Substitutions in a nanobody against a Flavobacteriales methyltransferase domain protein

The target is a methyltransferase type 12 domain-containing protein from Flavobacteriales. Its sequence, which may cover just one domain, is: MKTVPNETNIVDYYQKQIKKHGFGAKGMDWKNEETQFLRFKTINKFIDFSNMPSILDVGCGGGGYLKYCIDHDLDLKYKGIDIVPEMVERVKKVYGTDKALIKEIKDVSENFDYVIASGTYNAKLDVDSKDWEEYVFDSIKHMFRVSNHKVILNLMTPYVDYEYDRLYYPDLNRLTSYIVKNITRNFSIDHSYELYEFTLVIYK

The binder is a nanobody of 116 residues that starts as: EVQLVESGGGLVQAGGSLRLSCAASGSDFGPEAMGWYRQAPGKQRVVVASILSGGSTTYSNSVKGRFTISRDNAKNTVYLQMNSLKPEDTAVYYCWLEDFMGFGYWGQGTQVTVSS

Residues are numbered sequentially along each chain, not by an antibody scheme. The site on the target combines helix residues such as Tyr13, His21 and Arg39 with loops carrying Tyr164, Arg166, Glu194 and Tyr196. All structures and binding outcomes here are computed, and none is measured.

Is the binder predicted to bind the target better with F29Y, L52I, G102L and F103Y? No, worse. In the starting design, binder Phe29 in CDR1 nestles among target Tyr13, Ala123, Leu125, Arg166 and Leu167. Leu52 in CDR2 meets target Leu195, while in CDR3 Gly102 grazes target Ala25 and Phe103 lies against target Gln17 and His21. The candidate has no reliable pose, so the cause stays unclear.

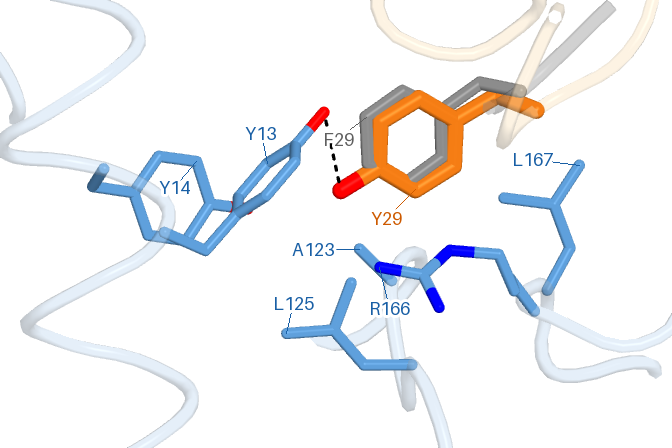
F29Y is shown near target Tyr13, Ala123 and Arg166, with the old side chain gray, the new one orange and target residues blue. Dashes in these pictures mark polar contacts in a single prediction; the text goes by what most predictions agree on, which may be fewer bonds.

Does S53M reduce predicted binding? No, binding holds, and the starting design stays. Binder Ser53 in CDR2 touches target Tyr196 and makes a backbone hydrogen bond to it. Methionine loses the bond but keeps the contact and reaches target Tyr164, while binder Thr58 gains a hydrogen bond to target Glu34. These changes may roughly cancel.

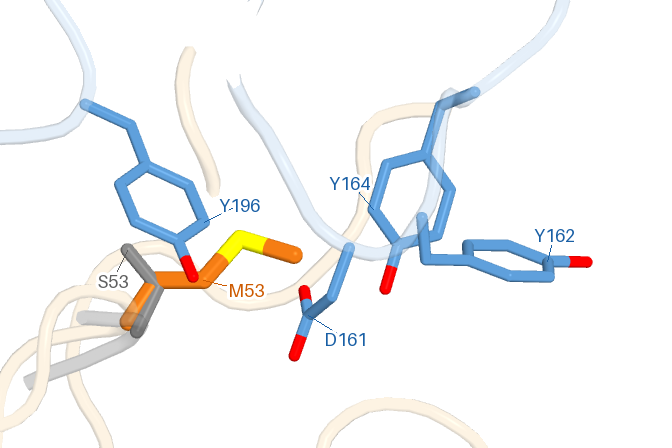
S53M is shown with target Tyr164 and Tyr196.

What happens to affinity when F29G, S53R, F100L and Y105S are introduced? Predicted affinity falls. Besides Phe29, the binder gives up the CDR3 rings of Phe100, which rests on target Met156, Tyr164 and Leu167, and Tyr105, which rests on target His21. Lost aromatic packing is a plausible cause, though the new contacts cannot be modelled with confidence.

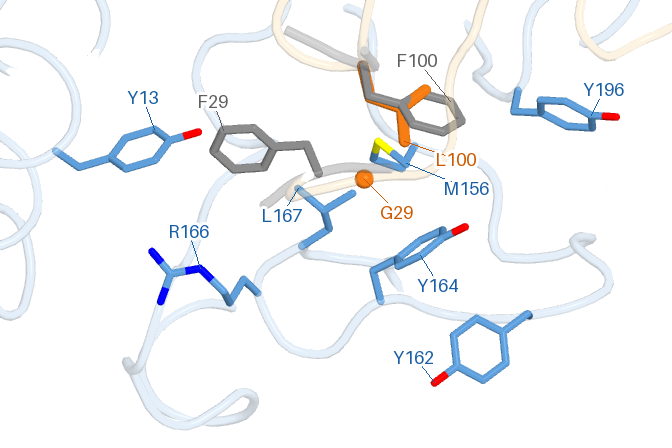
F100L and F29G are shown with target Tyr13, Met156, Tyr164 and Leu167.

Are S53L and E98Q a help, a hindrance, or neither? Neither, really, in the prediction, so they are not kept. Binder Glu98 in CDR3 hydrogen-bonds to target Thr35, as glutamine also could, and position 53 again seems to tolerate a hydrophobic side chain. The pose is too uncertain to confirm either idea.

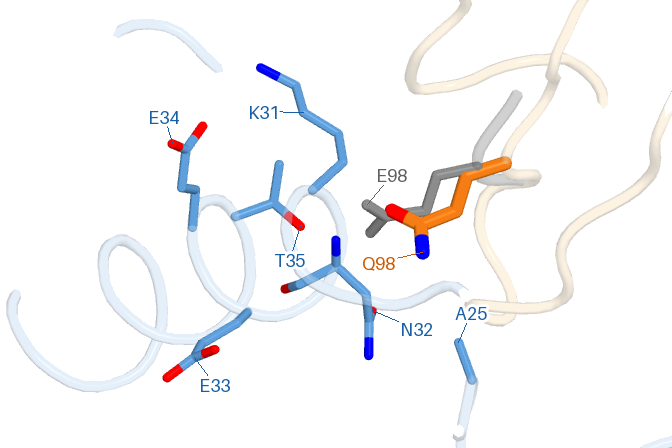
E98Q is shown with target Asn32 and Thr35.

Is the binder expected to bind better with S53R and Y105W? No, worse. These put a long, charged side chain where the binder meets target Tyr196 and a larger ring where it meets target His21. Both candidates containing S53R fare worse, but neither isolates it or yields a trustworthy pose.

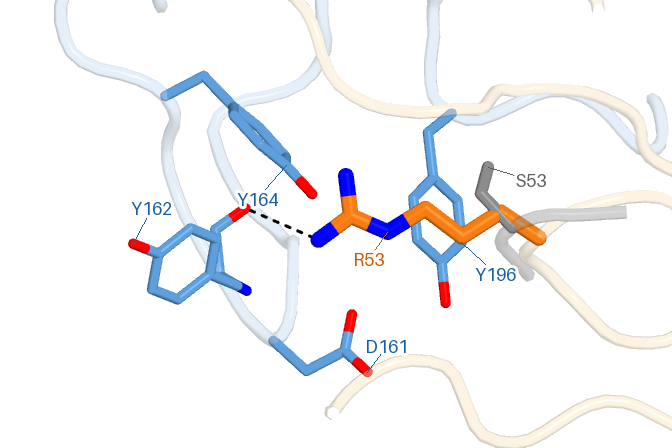
S53R is shown with target Asp161, Tyr164 and Tyr196.

Do G30S and P31D reduce modelled binding? Yes, they reduce it. In the binder's CDR1, Gly30 brushes target Tyr164 and Pro31 sits against it. Glycine permits unusual backbone angles and proline restricts them, so replacing both may reshape the loop, although the candidate's placement is uncertain.

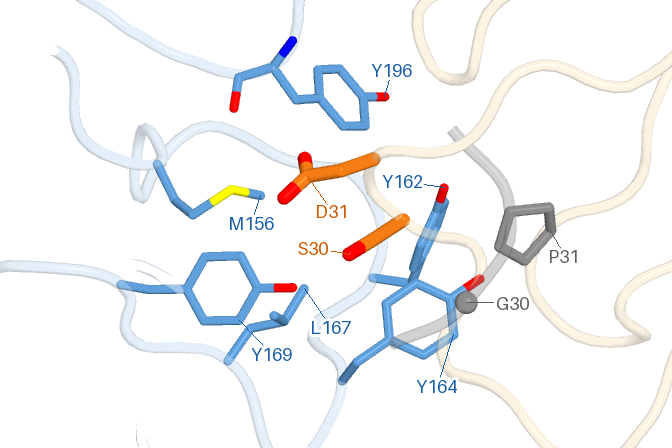
P31D and G30S are laid onto the earlier design's pose, near target Tyr162 and Tyr164.

What happens to affinity with G30L alone? Computed affinity falls. Binder Gly30 has only marginal contact with target Tyr164, yet leucine is a poor replacement. No dependable pose shows why, but the loop may need glycine's flexibility or small size, which would also fit the previous candidate.

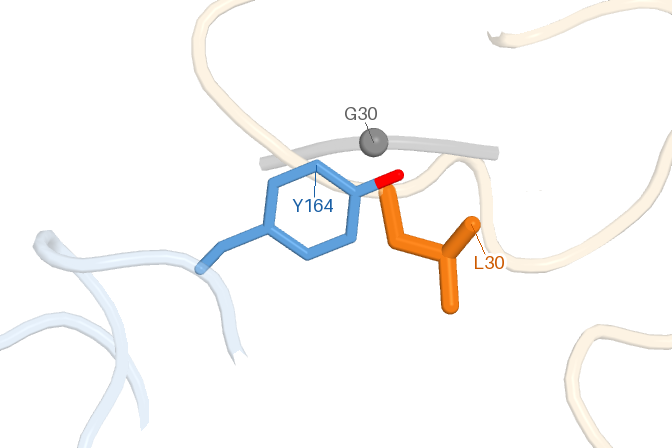
G30L is shown with target Tyr164.

What is the verdict on D28P and E32W: a help, a hindrance, or neither? A predicted hindrance. In CDR1, binder Asp28 hydrogen-bonds to target Tyr13 and forms a salt bridge with target Arg166, while binder Glu32 touches target Thr35 and pairs with target Arg39. Neither replacement can form a salt bridge, which may matter, but the new geometry is unresolved.

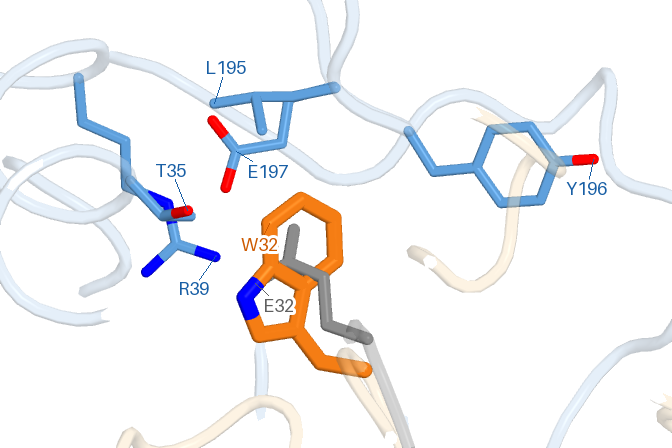
E32W is shown with target Thr35, Arg39 and Glu197.

Does the binder bind better with P31F, L52R, E98H and F103L? No, it is predicted to bind worse, and the starting design remains the best design so far. The substitutions span all the binder's CDRs, at positions that contact target Tyr164, Leu195, Thr35 and His21. Without a credible pose, the loss cannot be traced to any one.

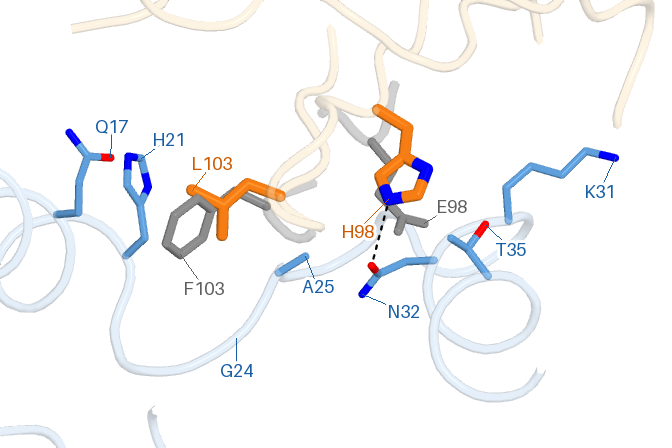
F103L and E98H are shown with target Gln17, His21 and Thr35.

Does G54P reduce predicted binding? No, it increases it, and the substitution is carried forward. Binder Gly54 in CDR2 hardly reaches target Tyr196, whereas proline presses against both Leu195 and Tyr196. Binder Trp106 gains contact with target Gly27, and binder Ser53 loses its backbone hydrogen bond. Proline's nonpolar ring probably suits this hydrophobic patch and may also steady the loop.

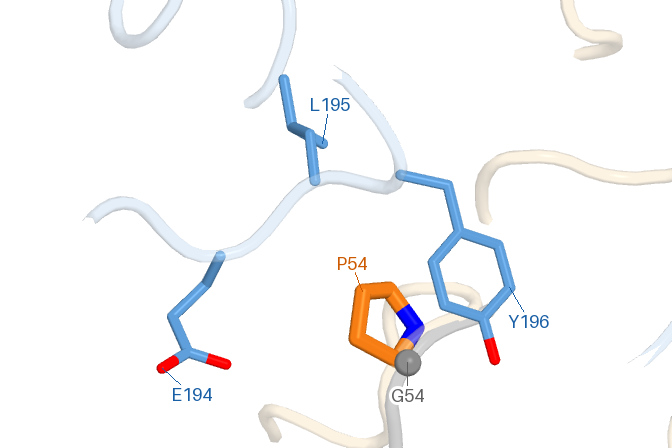
G54P is shown with target Glu194, Leu195 and Tyr196.

What happens to affinity when S27W, D28F, S56K and E98Q are added? Predicted affinity rises, and all four join the best design so far. In CDR1, binder Trp27 skims target Tyr164 and Arg166, where serine has no steady contact. Binder Phe28 gives up aspartate's salt bridge but lies against target Tyr13 as well as Arg166. In CDR2, Lys56 keeps serine's contact with target Glu194 and brings a complementary charge, while binder Gln98 retains the hydrogen bond to target Thr35. Aromatic packing and charge matching may both contribute, but no substitution is tested alone.

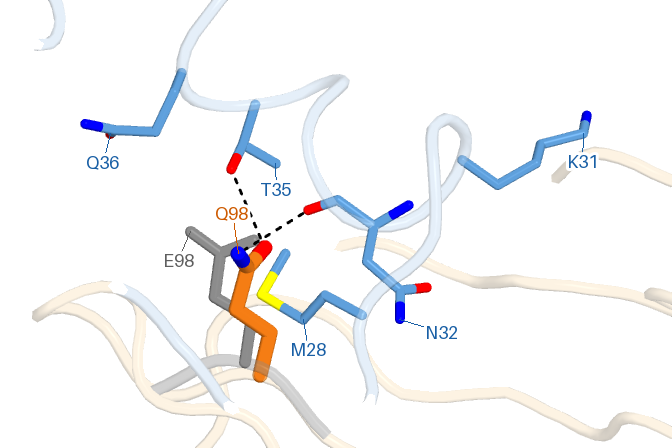
E98Q is shown with target Asn32, Thr35 and Gln36.

Would you call P31Y, S53N, P54A and G102L a help, a hindrance, or neither? A hindrance to modelled binding, so they are dropped. Binder Tyr31 keeps little of proline's contact with target Tyr164. Binder Asn53 adds a hydrogen bond to the backbone of target Tyr196, and binder Ala54 still meets target Leu195 and Tyr196. Binder Leu102 reaches target Gln36, where glycine only grazes target Ala25 and Met28. Despite gains elsewhere, binder Phe100, Met101 and Phe103 lose contact with target Tyr164, Ala123 and His21 respectively, suggesting that CDR3 sits less well.

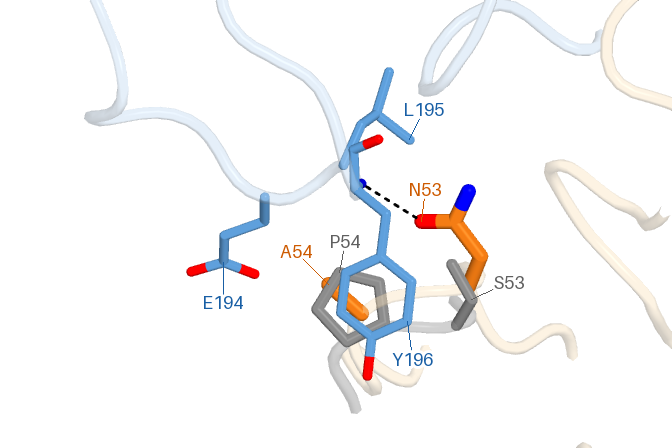
P54A and S53N are shown with target Leu195 and Tyr196.

Is the binder predicted to bind better with F29L and G104D? Yes, better, and both are carried forward. Binder Leu29 keeps target Tyr13 and Ala123 but lacks phenylalanine's reach to Leu125, Arg166 and Leu167. In CDR3, Gly104 scarcely meets target Met28, whereas Asp104 forms a salt bridge with target Lys31 and a backbone hydrogen bond to target His21. Binder Trp96 shifts from target Asn32 to Lys31, and binder Phe103 and Tyr105 gain contacts with target Tyr14 and Gln17 respectively. A better anchored CDR3 is a plausible explanation, though the two substitutions cannot be separated.

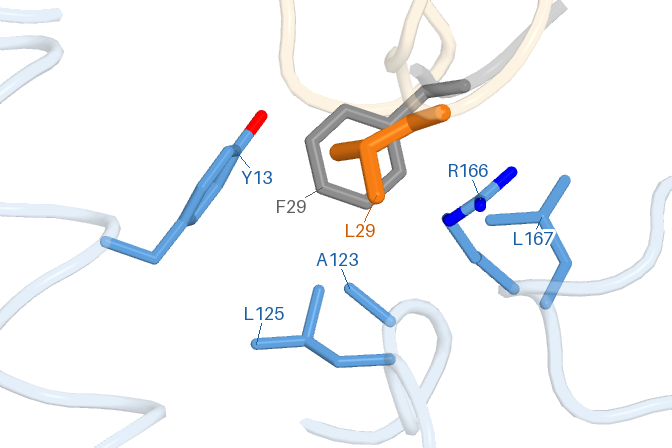
F29L is shown with target Tyr13, Ala123 and Leu125.

Does L52R reduce computed binding? Yes, it reduces it greatly, and it is not kept. In the best design so far, binder Leu52 rests against target Glu34, but arginine makes only faint contact with target Thr35. Binder Glu32 and Lys56 also lose their packing with target Thr35 and Glu194. Although the nearby target acids might seem to invite a positive charge, arginine may be too long to fit without displacing its neighbours.

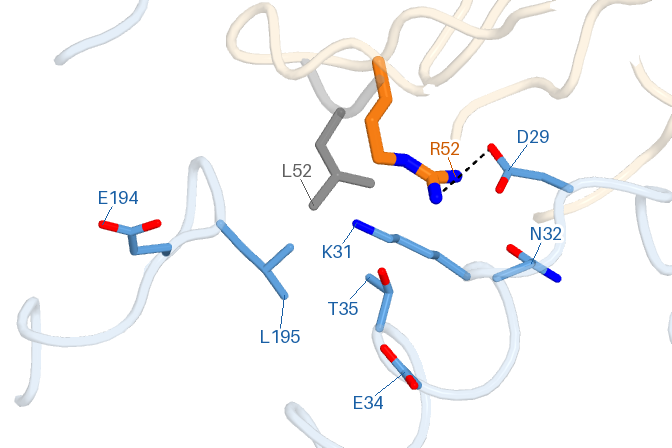
L52R is shown with target Glu34, Thr35 and Glu194.

What happens to affinity when W27S, L29F, F100Y and G102D are introduced? Predicted affinity falls, and the candidate is set aside. Binder Trp27 by now lies against target Tyr13, Leu125 and Arg166, whereas serine offers just a hydrogen bond to Arg166. Binder Phe29 regains its broader contacts, and binder Tyr100 keeps those of phenylalanine. Binder Asp102 trades glycine's backbone bond to target Lys26 for bonds to target Ala25 and Gln36, while binder Gln98 loses a bond to target Asn32. Losing the tryptophan or disturbing CDR3 could each account for the decline.

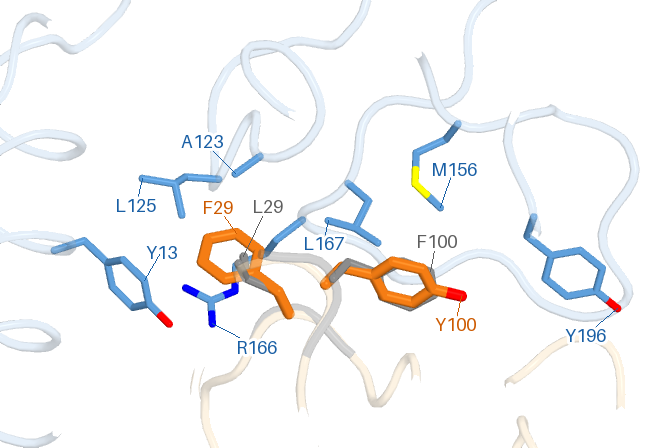
L29F and F100Y are shown with target Tyr13, Met156 and Leu167.

The best design overall carries S27W, D28F, F29L, G54P, S56K, E98Q and G104D. It is predicted to bind far better than the start, with moderate confidence in the modelled interface. Its sequence is: EVQLVESGGGLVQAGGSLRLSCAASGWFLGPEAMGWYRQAPGKQRVVVASILSPGKTTYSNSVKGRFTISRDNAKNTVYLQMNSLKPEDTAVYYCWLQDFMGFDYWGQGTQVTVSS

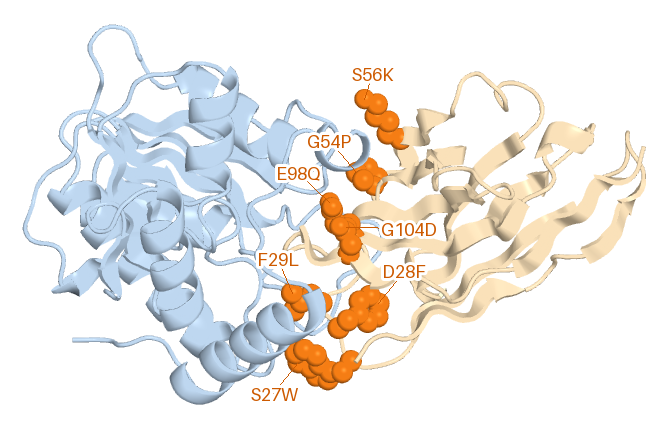
The final complex shows the target in pale blue and the binder in pale orange, with side chains that differ from the start as orange spheres.

For this target, the predictions favor nonpolar side chains against its tyrosine-rich surface. Binder Trp27 and Leu29 cover target Tyr13, binder Pro31 and Phe100 meet target Tyr164, and binder Met101, Phe103 and Tyr105 line the helix bearing target Tyr14, Gln17 and His21. Proline at binder position 54, against target Leu195 and Tyr196, is the only gain traced to a single substitution.

Around this packing, the predictions favor matched polar partners: binder Glu32 with target Arg39, binder Lys56 with target Glu34 and Glu194, binder Asp104 with target Lys31, and binder Gln98 with target Asn32 and Thr35. They most clearly disfavor arginine at binder position 52, and also leucine in place of Gly30. Candidates that replace binder Pro31, Phe100, Gly102, Phe103 or Tyr105, or put arginine at 53, also fare worse, but always alongside other substitutions, so those cautions are more tentative.